# Tuning a minibinder against a ribonuclease P protein

The target was the protein component of ribonuclease P, the enzyme that trims the 5′ leader from precursor tRNA, here from Chloroflexota. The site covered the face and edge of a β-sheet, bordered by arginine-rich helices and loops.

Target sequence: MKRKYRLSEKEQFQRVRREGRSWSNRLAVLCAQRNDLGHNRYGFAVSRRIGKAVVRNRVKRLLREAIRLRHDTIKPGWDLVFIARGPIRTATFQMVDDAVVELLQRASLLYKNEDTRTDTD

Starting binder, 78 residues: QEIEKLRSFFVDVLFSNFKQFAEQLAENGEDDPEFVKEALKLAKEFDEAKDDPEKMKEARKELVKFLEKYGFEFEIIQ

Computed backbone of the complex, before any changes:
């Protein structure tokens, strides 16, 4: 259904789902918003304050790879943006990967049934 | 063209979540203090504007200026 994105239209839309949310850890912020596309859209953002081009390119590569590794396990229907925080400039891949997983778990966006607690916790 | 789509996507998601974003940036104090201070100031503007369409319009412009000031590079993962 085609609609304008003004607030009144978003308020009508919210009868079906909640507006976007965000979660943070030391390395990154995840912003997530429900979409109606039946698939996910993924983005990441790295500001110039993170460092020189070589550092920023490394950070982009690490985030990209972490998301790709679990692409198939992320629940569909979401727009997701990962925003790098300052401490990520010196992080290893394992640290970045762990940070991405944590954010997705806290957002209840990982598509698996092995969680012993509900996502409402 | 793809850059414009990336920018629009990022701005829309961040705009919808900006108060939470700014508060979470401040949580541990490990980011650049000036960046965090400006984000919190902008979040206060969003909070003050939430019942006023004109103020919300201005707040979105300030978000765009904030992103430009800090040189955010955007990428969609395919």

All structures and outcomes were computed rather than measured, with each effect read from a comparison of predicted interfaces.

The binder's first helix lay across target V29, C31, V81 and I83, while its C-terminal strand paired with the backbone of target Y42, F44 and V46. Each design was made from, and compared with, the best one so far, which I call the working design.

## Design 1: D31F

Binder loop residue D31 formed salt bridges with target R49 and R85 and hydrogen-bonded to the backbone of G86. With D31F, predicted binding was essentially unaffected, and the mutation was not kept. The phenylalanine found no stable partner, and binder E30 lost its salt bridge to target R26. The contacts did not explain why these losses cost so little.

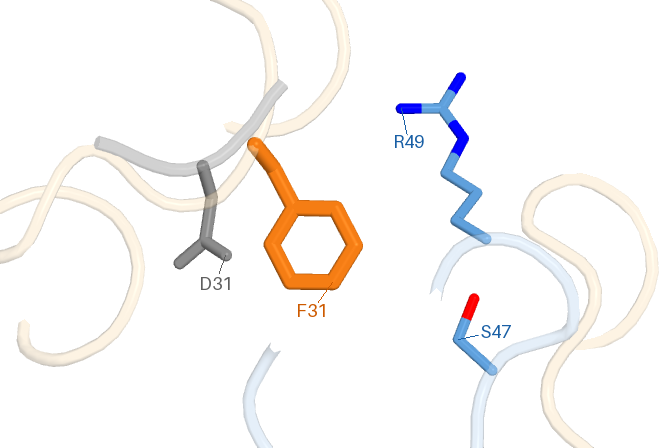
D31F near target S47 and R49, with the old binder laid onto the new pose, the old side chain gray, the new one orange and target residues blue. In every panel, a dashed line is a polar contact in that particular model; the text goes by what most predictions agree on, which may be fewer bonds.

## Design 2: L14I

L14, in the binder's first helix, only grazed target C31 and I83. With L14I in place, the binder was predicted to match the working design, which stayed as it was. Isoleucine rested against target V81 and I83, but trading one aliphatic side chain for its isomer apparently changed little.

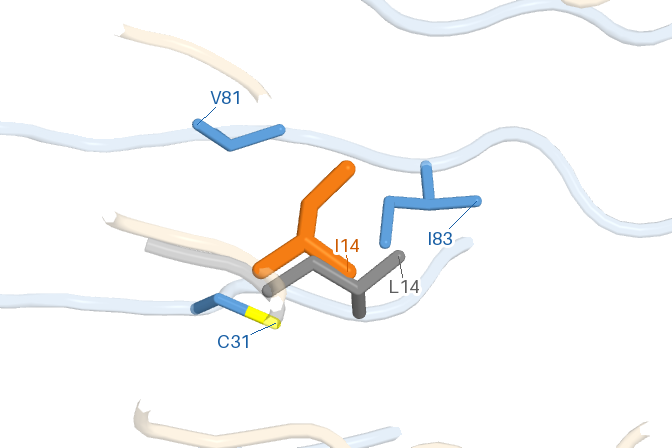
L14I with target C31, V81 and I83.

## Design 3: F21K

Further along that helix, F21 covered target V29 and I83. After F21K, the modelled affinity was lower, and the mutation was dropped. Lysine still reached I83 but lost V29, and its charged tip probably suited this hydrophobic patch poorly.

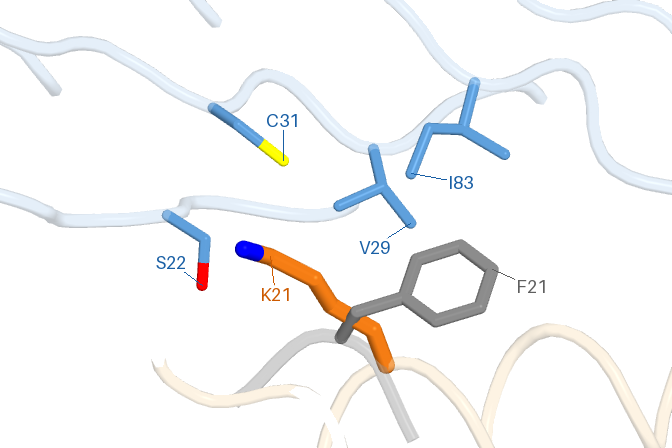
F21K with target S22, V29, C31 and I83.

## Design 4: F9M, D51G and I77M

In the binder's first helix, F9 lay against target R41, Y42, D79 and V81. Loop residue D51 had no lasting contact. Strand residue I77 paired with the backbone of target Y42 and touched Y42, F44, R64 and I67. With the three mutations together, predicted binding improved, and this became the working design.

Binder M9 retained only R41 and D79, and G51 touched nothing consistently. M77 kept the backbone pairing and exchanged target R64 for R68. Flexible methionine may have fitted between the target's strand and helix better than branched isoleucine, though this design alone could not assign credit.

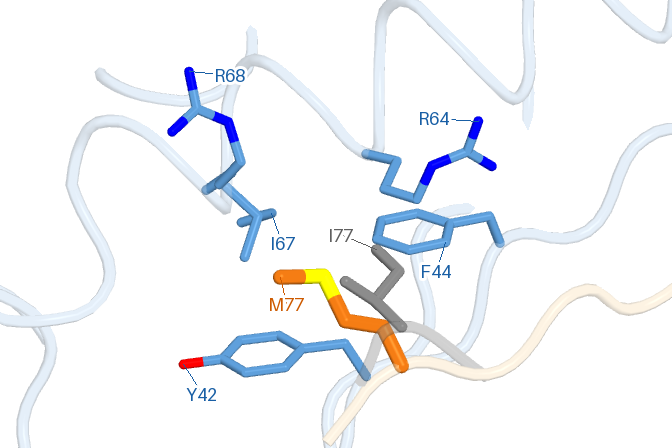
I77M with target Y42, F44, R64, I67 and R68.

## Design 5: E68L

E68, in the binder's third helix, made only glancing contact with target R48. With E68L in place, the binder appeared level with the working design in the prediction, so glutamate stayed. Leucine hardly reached R48 either, suggesting a position too peripheral to matter much.

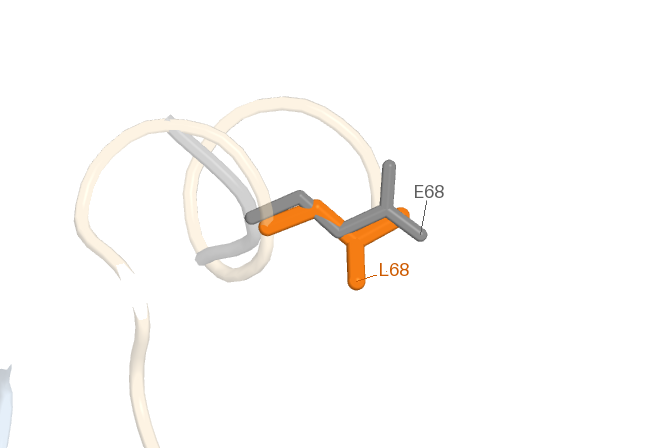
E68L, with no target residue close enough to be drawn.

## Design 6: M77I

This mutation restored the binder's original isoleucine where M77 had touched target Y42, F44, I67 and R68. After M77I, the computed affinity was lower, so methionine was retained. Isoleucine kept the backbone bond but shifted from R68 back to R64, and binder V13 and N17 lost some packing. This isolated a benefit of M77, possibly a better seating of the whole binder, while leaving the contributions of M9 and G51 unresolved.

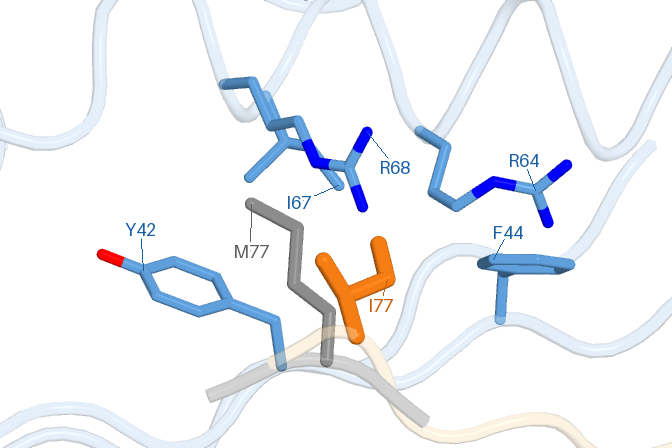
M77I with target Y42, F44, R64, I67 and R68.

## Design 7: L25K, F72L and E73L

Binder L25, in the first helix, brushed target R85. On the binder's strand, F72 sat against target A45 and S47, while E73 paired with the V46 backbone and formed salt bridges with R56 and K60. Predicted binding suffered badly, and the set was discarded.

The binder could no longer be placed reliably, so its new contacts were unknown. Lost salt bridges, a missing aromatic ring or a lysine near an arginine could each have contributed.

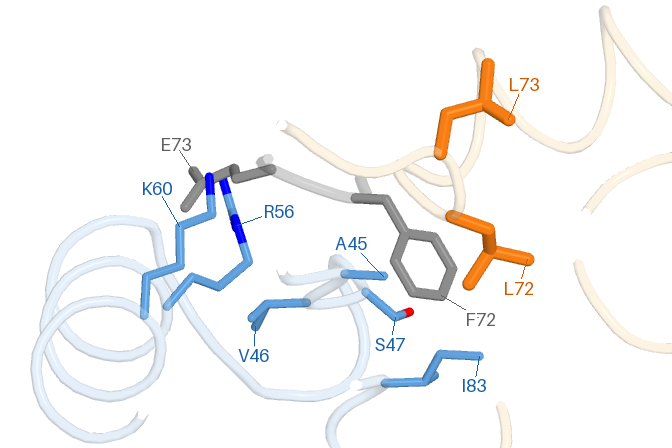
F72L and E73L with target A45, V46, S47, R56, K60 and I83.

## Design 8: D12Q, F35W and E75Q

Binder D12, in the first helix, skimmed target Q33, and F35, in the second, leaned on R49. Strand residue E75 paired with the target F44 backbone, touched K60 and formed a salt bridge with R64. With these mutations in place, the binder was predicted to underperform the working design, and none was kept.

Q12 and W35 made much the same contacts as their predecessors. Q75 kept the backbone pairing but lost K60 and replaced the salt bridge with a hydrogen bond. Removing negative charge beside such a basic surface was a plausible cause, though no mutation was tested alone.

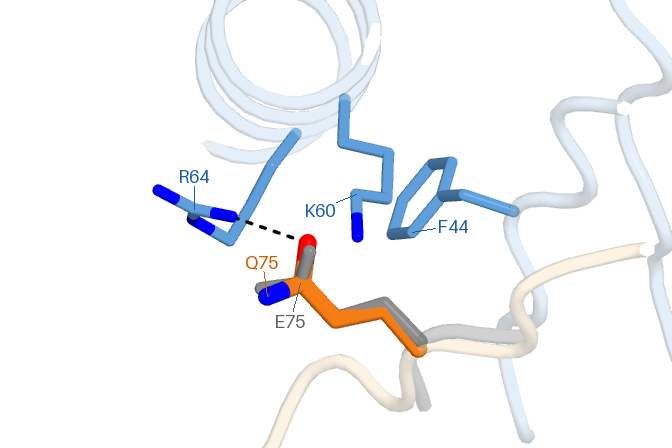
E75Q with target F44, K60 and R64.

## Design 9: F72D

The binder's F72 rested on target A45 and S47 at the sheet edge. After F72D, the expected affinity was far lower, and phenylalanine stayed. Aspartate made no stable contact, and nearby binder K69 and Y70 lost interactions with target R48 and R49. Even on a basic target, this spot seemed to need nonpolar bulk, and aspartate is also a poor strand former.

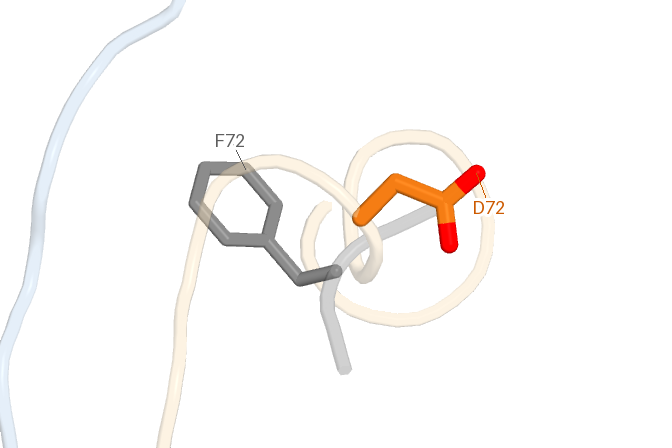
F72D, with the old binder laid onto the new pose and no target residue near enough to draw.

## Design 10: E30L

Binder loop residue E30 lay against target R26 and formed a salt bridge with it. With E30L, modelled binding improved, and the mutation joined the working design. Leucine gave up the charge pair but touched both R26 and P87. An exposed salt bridge often contributes little, so covering the proline ring and the arginine's aliphatic stem was probably the better trade.

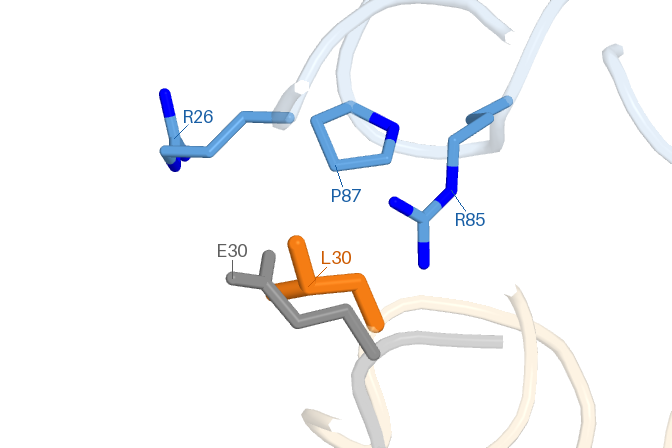
E30L with target R26, R85 and P87.

## Design 11: N17I

N17, in the binder's first helix, hydrogen-bonded to the backbone of target R21 and touched R21, S22 and C31. With N17I in place, the binder was predicted to fall far short of the working design, and the mutation was rejected. Isoleucine had the same neighbors, but its side chain could not hydrogen-bond. Binder Q24 also lost its bonds to target S22, suggesting that a wider polar network had been disturbed.

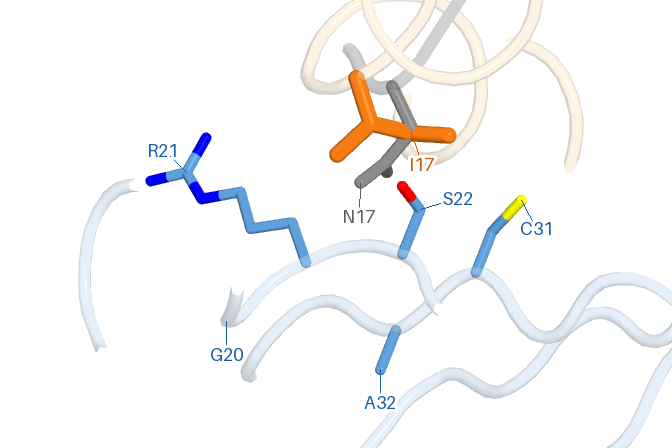
N17I with target G20, R21, S22, C31 and A32.

## Design 12: L14V, Q20L and D32N

In the binder's first helix, L14 grazed target C31 and I83, and Q20 lay against S22. Loop residue D32 just reached target R49. After these mutations, the predicted affinity was much lower, and all were dropped.

The new side chains made only marginal contacts, while binder Q24 lost a hydrogen bond to target S22 and F35 slipped off R49. Several small losses may have added up, but their shares could not be separated.

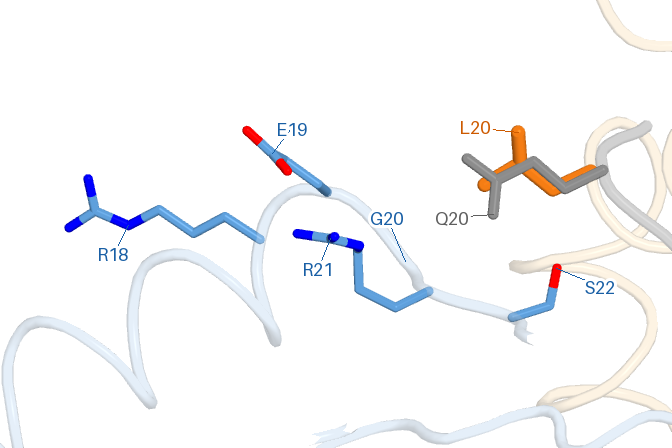
Q20L with target R18, E19, G20, R21 and S22.

## Design 13: D31A

In the working design, binder D31 formed a salt bridge with target R85. With D31A, computed binding suffered heavily, so aspartate stayed. Alanine had no steady partner, and binder F35 lost contact with target R49.

Charge loss alone was an incomplete explanation, since D31F had removed the same charge with little effect. Perhaps the bulkier ring compensated somehow, or the intervening mutations, including neighboring E30L, had made this acid more important.

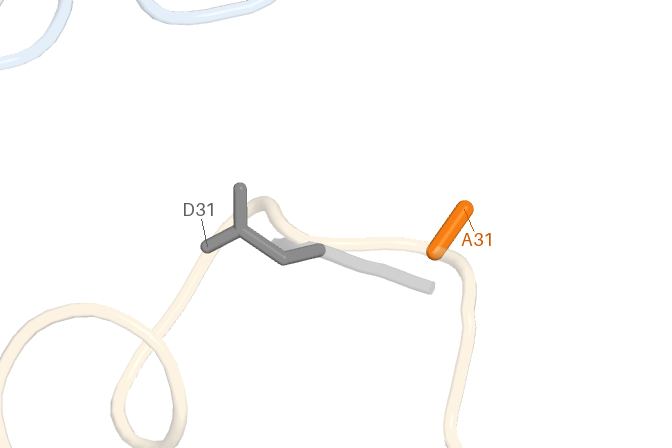
D31A, with the old binder laid onto the new pose and no target residue within drawing range.

## Design 14: F21I

Binder F21 still sat over target V29 and I83 on the sheet face. With F21I in place, the binder was predicted to outbind the working design, and it took over that role. Isoleucine touched target C31 and I83, while binder L14 settled onto V81 and I83, and F10 reached R41. Taken with F21K, this suggested that the position needed a hydrophobic residue, and that a smaller one let the helix sit more snugly.

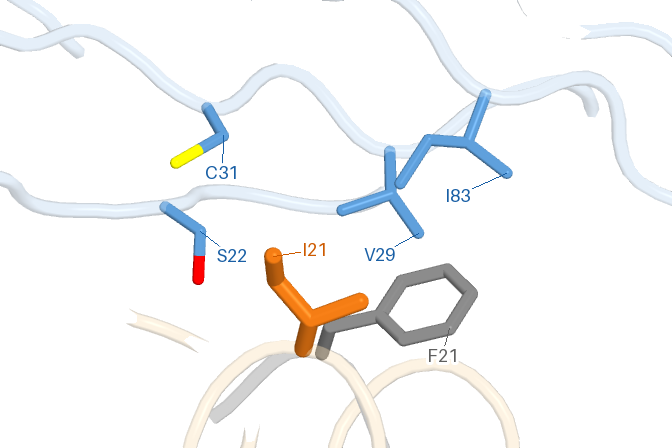
F21I with target S22, V29, C31 and I83.

## Design 15: Q24F

Near the end of the binder's first helix, Q24 hydrogen-bonded to the side chain and backbone of target S22 and touched W23 and S24. Its own backbone bonded to target R85. After Q24F, the modelled affinity was far lower, and glutamine was retained. The ring kept the packing and added target V29, but those hydrogen bonds vanished, along with others from binder Q20 and L25. Extra nonpolar contact apparently could not replace them.

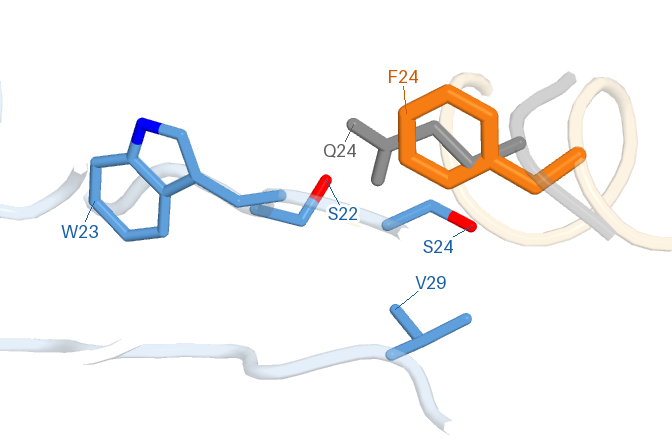
Q24F with target S22, W23, S24 and V29.

## Design 16: I76H

I76, on the binder's strand, only brushed target Y42. With I76H, predicted binding suffered, and the mutation was left behind. Histidine was just as marginal against Y42, while binder F10, L14 and N17 each lost some packing. The local contacts offered no explanation, though histidine's weaker preference for strands might have mattered.

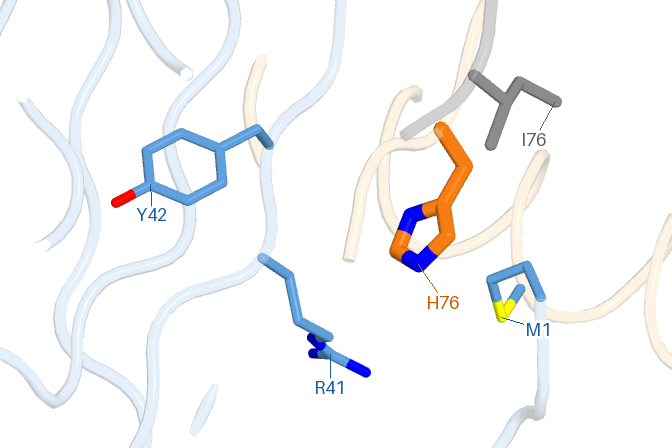
I76H with target M1, R41 and Y42.

## Design 17: Q24F, D31E and Y70H

Binder Q24 hydrogen-bonded to target S22, and D31 engaged R85 and the G86 backbone. Y70, in the binder's third helix, made a backbone bond to target R48 and leaned on R49. With all three mutations in place, the binder was expected to underperform the working design, and it was set aside.

F24 again lost the S22 bonds, E31 reproduced the aspartate's contacts, and H70 kept its backbone bond but left R49. The drop was milder than with Q24F alone, perhaps because the backbone bonds to R85 survived, although neither companion mutation could be credited individually.

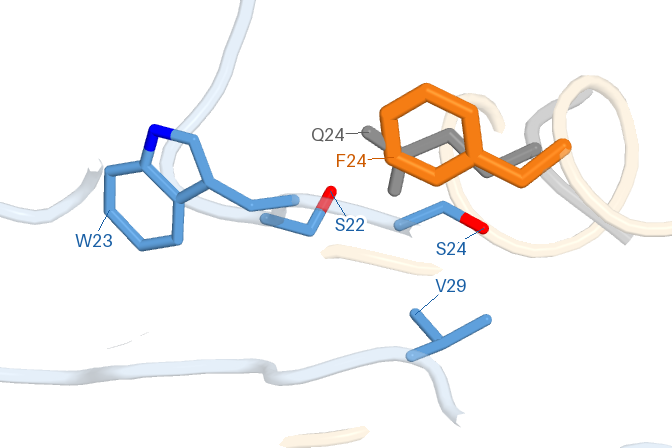
Q24F in the triple mutant, with target S22, W23, S24 and V29.

## Design 18: I76Y

Binder I76, with its faint contact to target Y42, was next changed to tyrosine. After I76Y, the computed affinity was about the same, and isoleucine stayed. Tyrosine scarcely engaged Y42 either. Both isoleucine and tyrosine favor strands more than histidine does, so this position may have mainly supported the binder's own structure.

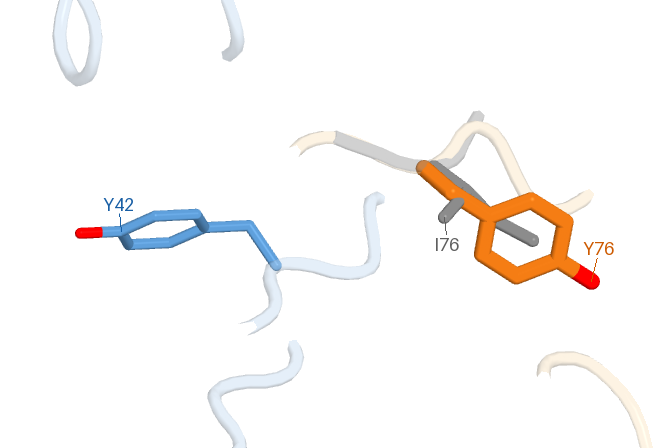
I76Y with target Y42.

## Design 19: E27D

Binder loop residue E27 hydrogen-bonded to target S24 through its side chain and to R85 through its backbone. With E27D, predicted binding suffered greatly, and the mutation was not kept. Aspartate preserved the backbone bond but lost S24. The charge was unchanged, so the likely problem was reach, aspartate being one methylene shorter.

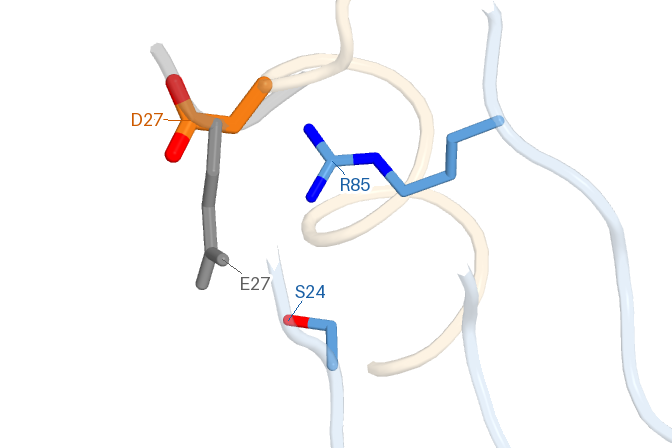
E27D with target S24 and R85.

## The final design and what the target wanted

The best overall was design 14, carrying F9M, F21I, E30L, D51G and I77M. It was predicted to bind far better than the starting binder, with a confidently modelled interface.

Final sequence: QEIEKLRSMFVDVLFSNFKQIAEQLAENGLDDPEFVKEALKLAKEFDEAKGDPEKMKEARKELVKFLEKYGFEFEIMQ

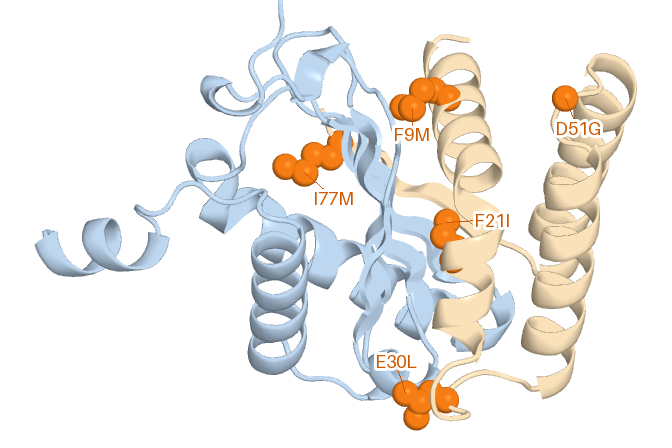
The final complex, with the target pale blue, the binder pale orange and side chains that differ from the start as orange spheres.

The predictions favored a binder strand paired along target Y42 to V46, with phenylalanine at binder position 72 and methionine at 77. Binder E73 and E75 complemented target R56, K60 and R64, although they were only mutated alongside other residues.

On the sheet face, they favored hydrophobic helix residues, with isoleucine preferred to phenylalanine at binder position 21 and F10, V13 and L14 packing alongside it. At the rim, they favored hydrogen-bonding side chains of suitable length, namely binder N17, Q24 and E27. In the binder's loop, leucine at 30 suited target R26 and P87, and aspartate at 31 paired with R85.

The predictions argued against putting charge on nonpolar contacts (F21K, F72D), replacing the rim's amides with hydrophobic residues (N17I, Q24F), shortening the loop's acids (E27D, D31A) and placing histidine at binder position 76. Although the target was strongly basic, its predicted preferences were local, and each side chain had to suit the particular patch it faced.